Side chains at the interface of a minibinder and prefoldin subunit 4

The target is prefoldin subunit 4 from Lophotrochozoa, part of a chaperone that hands unfolded proteins to a chaperonin. The site considered here spans two helical stretches and the strands between them, and it mixes nonpolar side chains with polar and charged ones.

Target sequence: MAATMKNSDTDTQVTYQDQQKINKFARNNARLQDLRDEEENKKKELQNLEDAADEILMLEDGDDSIPYPLFIRSFSIGEVFVSLNAESTGEMLEKAKLRVQEEMKEIDSQCEVHKQILQDLKVELYAKFGNNINLEADDDS

Starting binder, a helical miniprotein of 70 residues: MSDEELARRFRAAAEALLRRLEEKERRGEASEGDLEIIRILRKYLNAPEPPTAEQGVRVMAEMYRIRRRQ

This is the structural model for those sequences.
Amino acid sequence: MAATMKNSDTDTQVTYQDQQKINKFARNNARLQDLRDEEENKKKELQNLEDAADEILMLEDGDDSIPYPLFIRSFSIGEVFVSLNAESTGEMLEKAKLRVQEEMKEIDSQCEVHKQILQDLKVELYAKFGNNINLEADDDS
Amino acid sequence: MSDEELARRFRAAAEALLRRLEEKERRGEASEGDLEIIRILRKYLNAPEPPTAEQGVRVMAEMYRIRRRQ
Repeated sequence: MAATMKNSDTDTQVTYQDQQKINKFARNNARLQDLRDEEENKKKELQNLEDAADEILMLEDGDDSIPYPLFIRSFSIGEVFVSLNAESTGEMLEKAKLRVQEEMKEIDSQCEVHKQILQDLKVELYAKFGNNINLEADDDS
Repeated sequence: MSDEELARRFRAAAEALLRRLEEKERRGEASEGDLEIIRILRKYLNAPEPPTAEQGVRVMAEMYRIRRRQ
């Protein structure tokens, strides 16, 4: 749980509205973590695409009639072949990279929404409860 | 070749590969990489919408990386 009340002082009362804010903080923090995990997965996917594109660049001279560029360098994937030439494969890899980058931008936009909600809630909860609440969401990086 | 025809070819290739890997798995000969590729292929082929050619390329790049690690 990203938001917890400390049991050290009873002078400050936790209202129903305060509990709702605490729960909202926890939900948004969990969603932000999911988005961060998704973004990390997209970074790995982008690297895979860049690695494949580098393989094609290593073949650029005299290899424009090779029928399965993703399989050319090492092995066929499970003895299955897709007939593509090097130029068409390069174009498709670039399109896929752009799509992944667009998806990452969408994730970043969603992250900013949740970060703003968490920041607003953090200000409110710390202003009321100070040292009596622990808010563990720290994704400013 | 149109993007739709390419997408159909990727799907057909993925189906053929999955069948061969599942047979290898039944024989007890599948590596950890083979099992990972089986999972990826099942996810790709069972997607709620037919995958695009771009999505096929992304899956193939992932499988290629797995094979290179072995």

All structures and binding effects described here are computed, and none has been measured. Each mutant is compared with the parent, meaning the best design so far, and its swaps are carried forward only if it scores above that parent.

The L17Q mutant puts a polar amide in place of a leucine in binder helix 1. The starting design has no reliable placement on the target, so the partners of Leu17 are unknown. Predicted binding is essentially unchanged, and leucine stays. The mutant cannot be placed reliably either, which leaves no contacts to interpret.

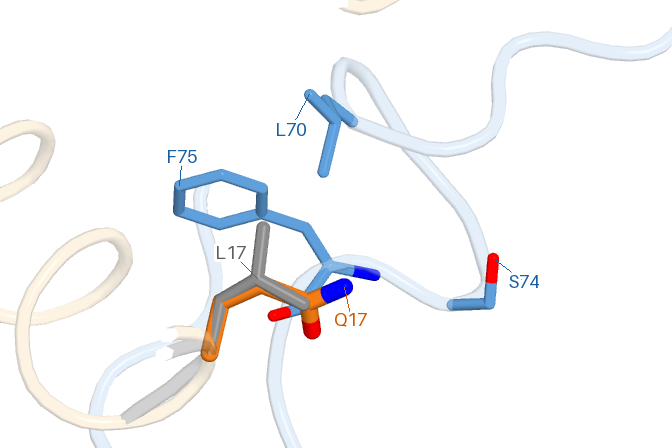
L17Q near target Leu70, Ser74 and Phe75, with the old binder laid onto the new pose, the old side chain gray, the new one orange and target residues blue. The close-ups each come from a single predicted structure, whose polar contacts are dashed; the description keeps to bonds found in a majority of the models.

E54W and R67F together trade two charged residues of binder helix 3, neither with known partners, for aromatics. This mutant scores below the parent and is dropped. Its position on the target is uncertain, so contacts do not explain the loss, and neither swap can be singled out.

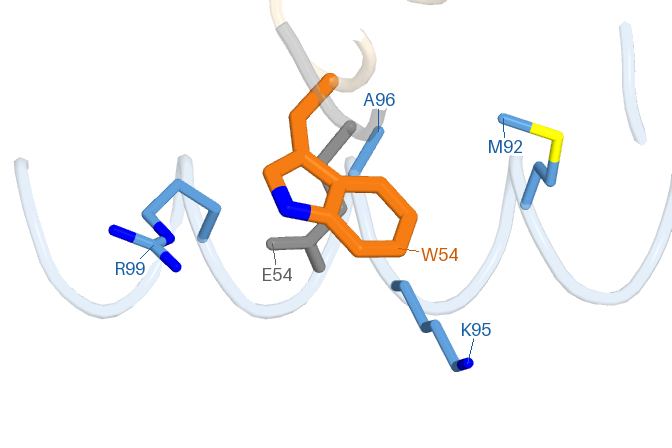
E54W with target Met92, Lys95, Ala96 and Arg99.

F10M replaces a rigid ring in binder helix 1, its contacts undefined, with a flexible nonpolar chain. The mutant scores about level with the parent, which keeps Phe10. Met10 only grazes target Val80, probably too lightly to matter.

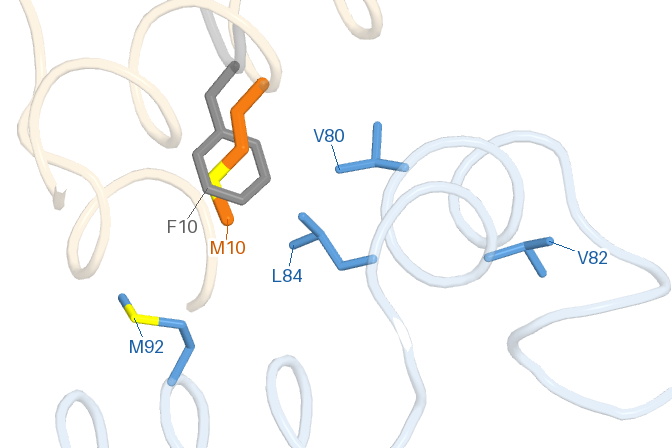
F10M with target Val80, Val82, Leu84 and Met92.

L17F returns to binder Leu17, still without assigned partners, and makes it aromatic. By the model, binding is about as likely as before, and the swap is not kept. No dependable pose emerges. Neither a polar nor a larger nonpolar residue here is enough to settle the binder.

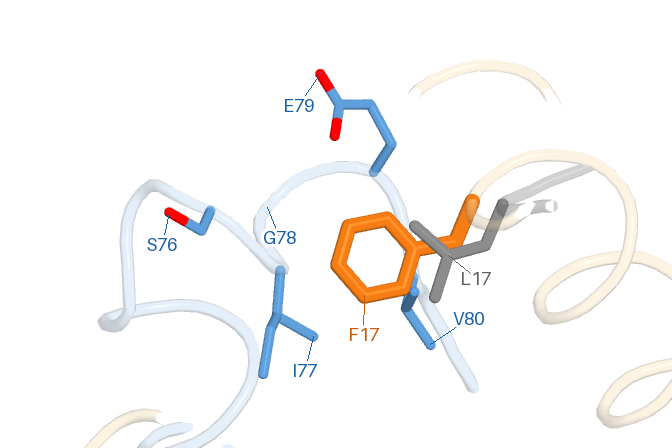
L17F beside the target segment from Ser76 to Val80.

In binder helix 3, A61L enlarges a small side chain while M63R turns a nonpolar one positive. What the old residues touch cannot be read from this parent. Predicted binding is reduced, and both swaps are discarded. The docking remains unresolved and offers no structural explanation.

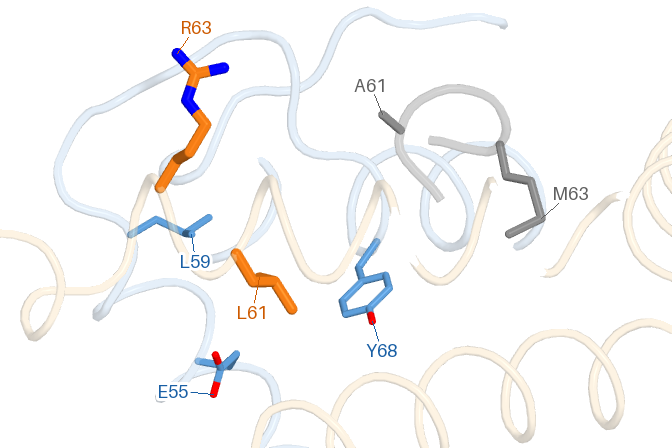
A61L and M63R with target Glu55, Leu59 and Tyr68, the old binder laid onto the new pose.

A13S adds a hydroxyl to Ala13 of binder helix 1, whose neighbors on the target are likewise unknown. The swap is predicted to be roughly neutral, so alanine remains. Ser13 makes a hydrogen bond to the backbone of target Phe81, but such a bond may only repay the cost of taking both groups out of water.

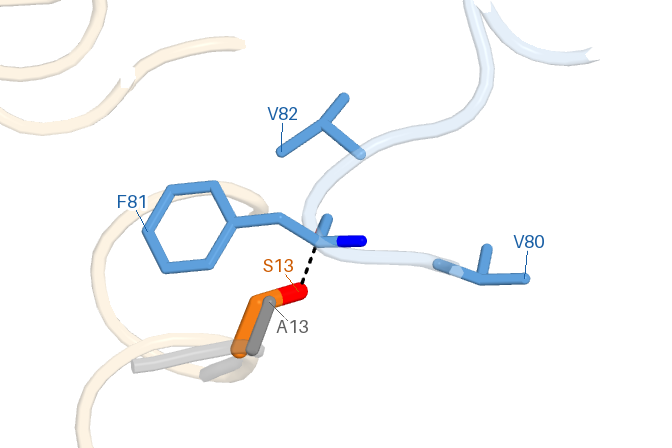
A13S with target Val80, Phe81 and Val82.

A53H and R58V bring an imidazole ring and a short branched side chain into binder helix 3, at positions with no established contacts. The pair is predicted to destabilize the complex and is set aside. With no trustworthy pose for the mutant, the cause stays open.

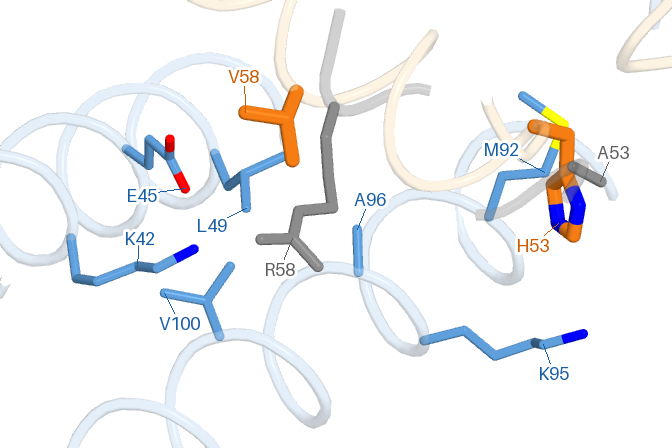
R58V and A53H with target residues including Glu45, Leu49, Met92 and Ala96.

Y64M exchanges a tyrosine late in binder helix 3, also without defined partners, for methionine. The mutant scores above the parent and takes its place. Met64 rests against Ala52, Glu55 and Ile56 on a target helix, and the binder now has a pose that can be read. A slender, flexible side chain probably follows this surface better than a rigid phenol ring does.

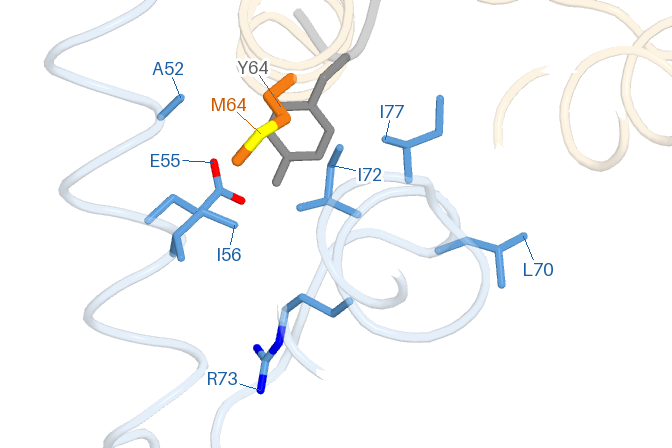
Y64M with target residues including Ala52, Glu55 and Ile56.

F10E and R67E introduce glutamates into binder helices 1 and 3. In the parent, Phe10 lies against target Phe81, while Arg67 has no persistent partner. Predicted binding is reduced, and the parent stands. Glu10 meets target Val82 and Glu67 forms a salt bridge with target Arg73, but the binder shifts, and its Asp3, Leu6 and Arg9 lose their packing against target Met92, Ser88 and Leu84. Placing a charge on a nonpolar face plausibly costs more than the salt bridge returns, though the swaps are not tested apart.

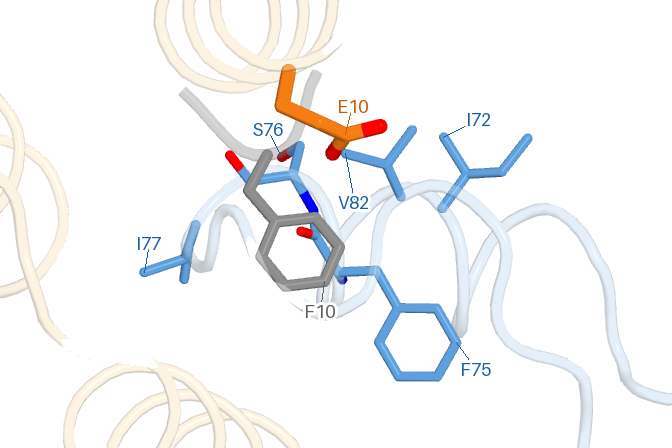
F10E with target Ile72, Phe75, Ser76, Ile77 and Val82, the old binder laid onto the new pose.

R58Y alters a residue of binder helix 3 that sits among charges. Arg58 packs against target Glu45 and forms salt bridges with it and Glu103, yet lies close to the target's positive Lys42 and Arg99. The model finds the mutant about as likely to bind, and arginine is retained. Tyr58 contacts target Leu49, Ala96 and Val100, binder Met60 reaches target Ile56, and binder Glu54 is no longer near the like charge of target Glu103. Nonpolar packing and less repulsion seem to balance the lost salt bridges.

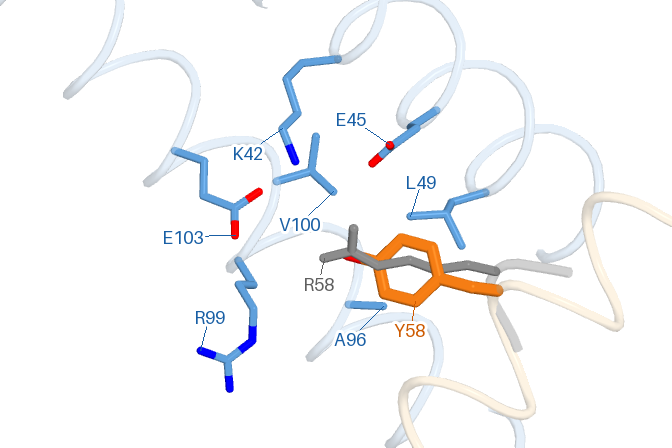
R58Y with target Lys42, Glu45, Leu49, Ala96, Arg99, Val100 and Glu103.

A14I enlarges Ala14 in binder helix 1, which makes no lasting contact with the target. This mutant scores below the parent and is not kept. Ile14 finds no steady partner either, yet the pose moves. Binder Leu6, Arg58 and Met60 pick up target Leu84, Leu49 and Phe71, while the earlier packing of binder Asp3, Leu6 and Arg9 is lost. The effect appears indirect, perhaps because the extra bulk changes how the binder's own helices fit together.

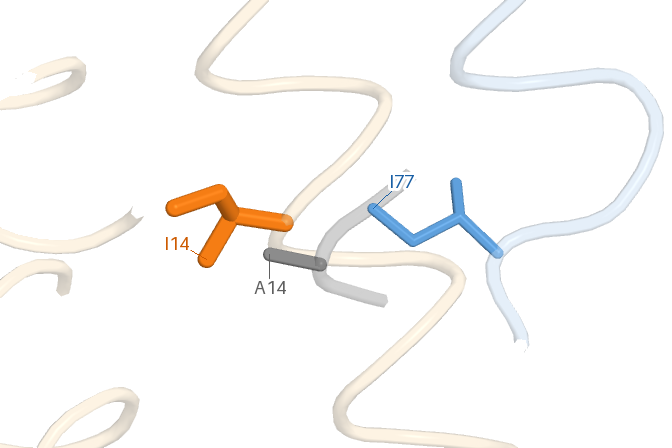
A14I with target Ile77.

M60F and M64L replace two methionines one turn apart in binder helix 3. Met60 touches target Phe81 and Leu93, and Met64 touches target Ala52, Glu55 and Ile56. The mutant is less likely to bind, by the model, so both methionines stay. In a shifted pose, both new residues lean on target Phe71, and of the old partners only Ala52 remains, against Leu64. Binder Ala16 and Arg58 gain packing, but the start of helix 1 loses it. The flexibility of methionine may matter at either position or both.

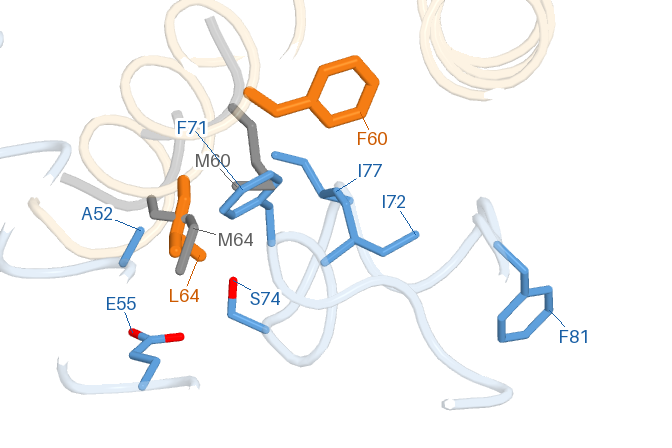
M64L and M60F with target residues including Ala52, Glu55, Phe71 and Phe81.

A61Q lengthens Ala61 of binder helix 3, whose methyl group sits against target Asn48 and Leu49. Predicted binding is sharply reduced, and the swap is rejected. The binder can no longer be placed with confidence. The likely reason is that the two helices approach too closely here to admit a long polar side chain. The earlier loss with A61L is consistent with a size limit, although that mutant also carries M63R.

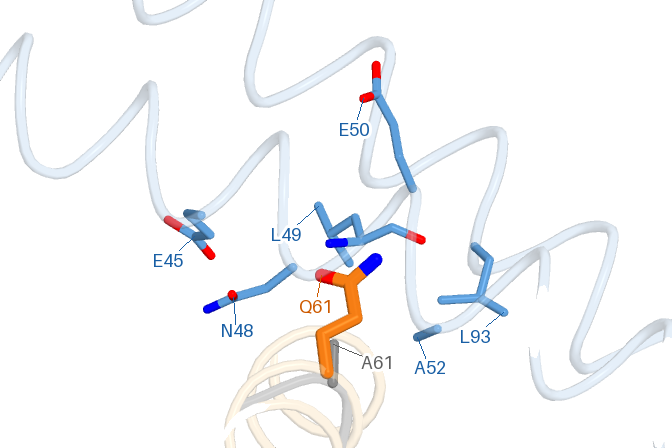
A61Q with target residues including Asn48, Leu49 and Ala52, the mutant laid onto the parent's pose.

R65A shortens Arg65, one turn farther along binder helix 3, where it contacts target Asn48. The swap is predicted to stabilize the complex, and this mutant becomes the parent. Ala65 still touches Asn48 as the pose adjusts. Binder Arg58 gains packing with target Ala96 and loses it with Glu45, binder Met60 reaches target Phe71, and binder Arg9 leaves target Leu84. Binder Glu54 also moves clear of target Glu103. A small residue may let the helix seat with less crowding and less charge repulsion.

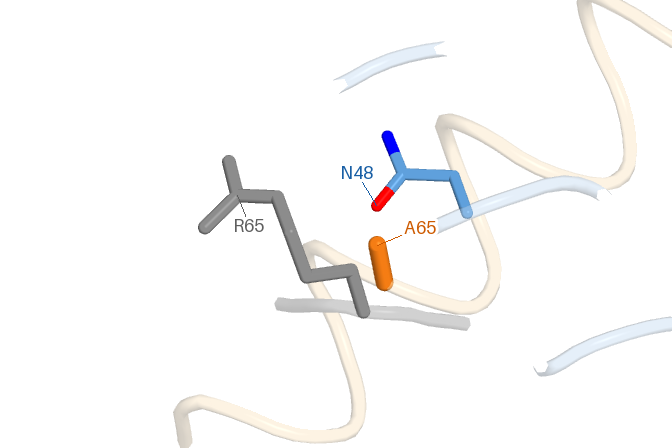
R65A with target Asn48.

R9E and R67A remove two arginines from the binder. Arg9 in helix 1 donates a hydrogen bond to the backbone of target Ser83, and Arg67 in helix 3 just brushes target Ser74. Predicted binding is improved, and both swaps pass into the new parent. Glu9 lightly touches target Leu84 and Asn85, Ala67 packs against target Ile77, and binder Met1 gains target Ser88, while binder Met60 loses target Phe71. The new packing or the lower positive charge could be responsible, and the credit belongs to the pair.

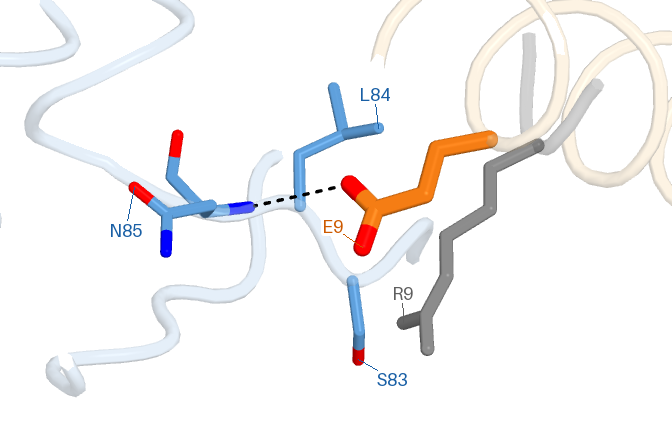
R9E with target Ser83, Leu84 and Asn85.

I37V and V57L each change a nonpolar side chain by one carbon. Ile37 in binder helix 2 has only a glancing contact with target Ile77, whereas Val57 in helix 3 lies on target Met92 and Leu93. The mutant scores below the parent and goes no further. Val37 meets target Phe75 and Leu57 keeps the same partners, but the binder moves. Its Leu6 gains target Leu84, while its Met1 and Asp3 lose their packing on target Asn85, Ser88 and Met92. The longer leucine may lever the N-terminus away, though I37V could contribute too.

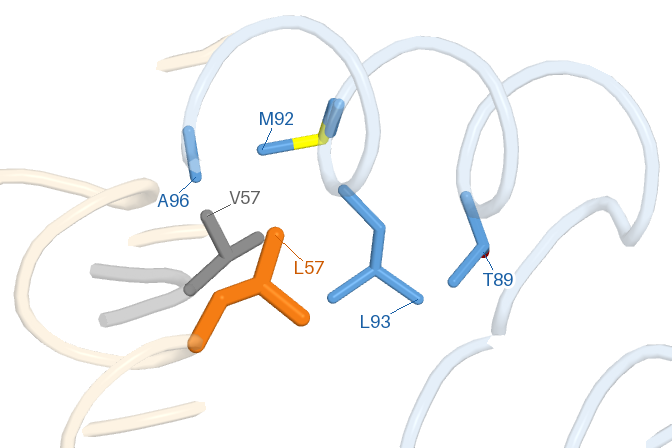
V57L with target Thr89, Met92, Leu93 and Ala96.

A53Y and A65Y place tyrosines toward opposite ends of binder helix 3, where Ala53 touches target Met92 and Ala65 touches target Asn48. Together they are predicted to destabilize the complex, so the alanines remain. Tyr53 keeps Met92, adds target Leu84 and hydrogen bonds to target Thr89, and Tyr65 stays on Asn48. Binder Met1 and Asp3, however, again lose their packing. One or both rings may win local contacts at the expense of the overall fit.

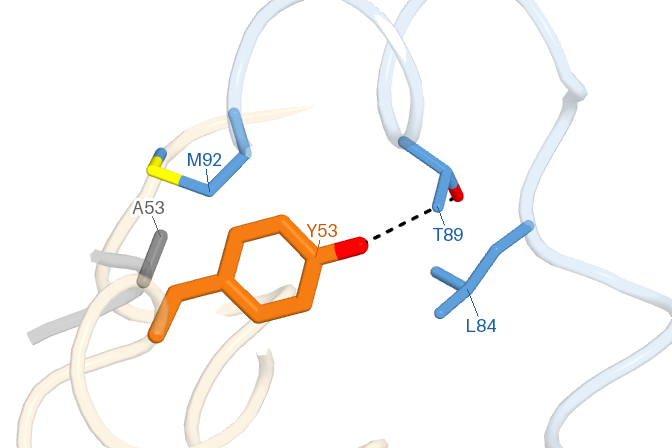
A53Y with target Leu84, Thr89 and Met92.

A65G removes the methyl group that binder Ala65 rests on target Asn48. Predicted binding is about the same, and the parent keeps alanine. Gly65 hardly reaches Asn48, which suggests that the benefit of R65A comes more from removing arginine than from any contact alanine makes.

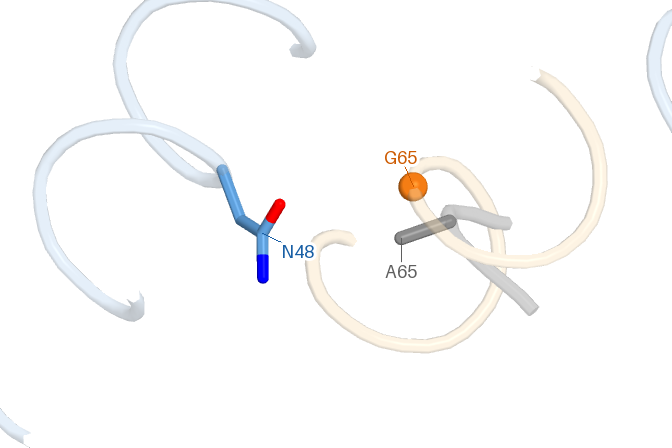
A65G with target Asn48.

The best design overall carries R9E, Y64M, R65A and R67A. It scores far above the starting design, and its interface is predicted with confidence.

Its sequence: MSDEELAREFRAAAEALLRRLEEKERRGEASEGDLEIIRILRKYLNAPEPPTAEQGVRVMAEMMAIARRQ

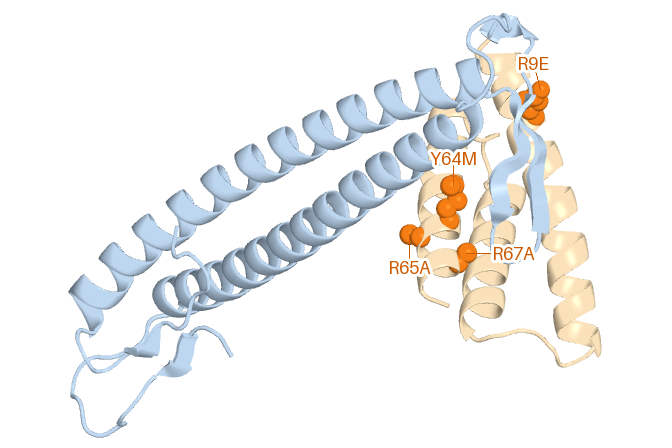
The whole final complex, with the target pale blue, the binder pale orange and the side chains changed by R9E, Y64M, R65A and R67A as orange spheres.

The predictions favor a binder that lays a mostly nonpolar face of helix 3 across the target's helices. Binder Ala53, Val57 and Met60 cover the patch formed by target Thr89, Met92 and Leu93. Position 64 does best with a flexible methionine against target Ala52 and Glu55. Small residues are favored opposite target Asn48 and Leu49, with alanine at binder position 61 and either alanine or glycine at 65. Binder Met63 and Ala67 meet target Ile77.

Helix 1 supplies the other side of the modelled interface. Binder Phe10, Ala13, Leu17 and Arg20 line the target's strand residues Leu84, Val82, Val80 and Ile77, while binder Met1, Asp3 and Leu6 rest on target Asn85, Ser88 and Met92. Salt bridges surround this packing, joining binder Asp3 to target Lys95, binder Glu54 to target Arg99, binder Arg58 to target Glu45 and Glu103, and binder Arg68 to target Asp51 and Glu55. Of these charged positions only 58 is varied alone, and tyrosine serves about as well there.

The clearest thing to avoid, by the model, is a long side chain at position 61, and added bulk at 14 is also unfavorable even without direct target contact. Paired swaps cast less certain doubt on a charge at 10, a longer residue at 57 and aromatic rings at 53, 54, 60 and 65. Several lower-scoring mutants gain contacts locally while loosening the binder's N-terminal end, so the predictions favor side chains that let helices 1 and 3 sit on the target together.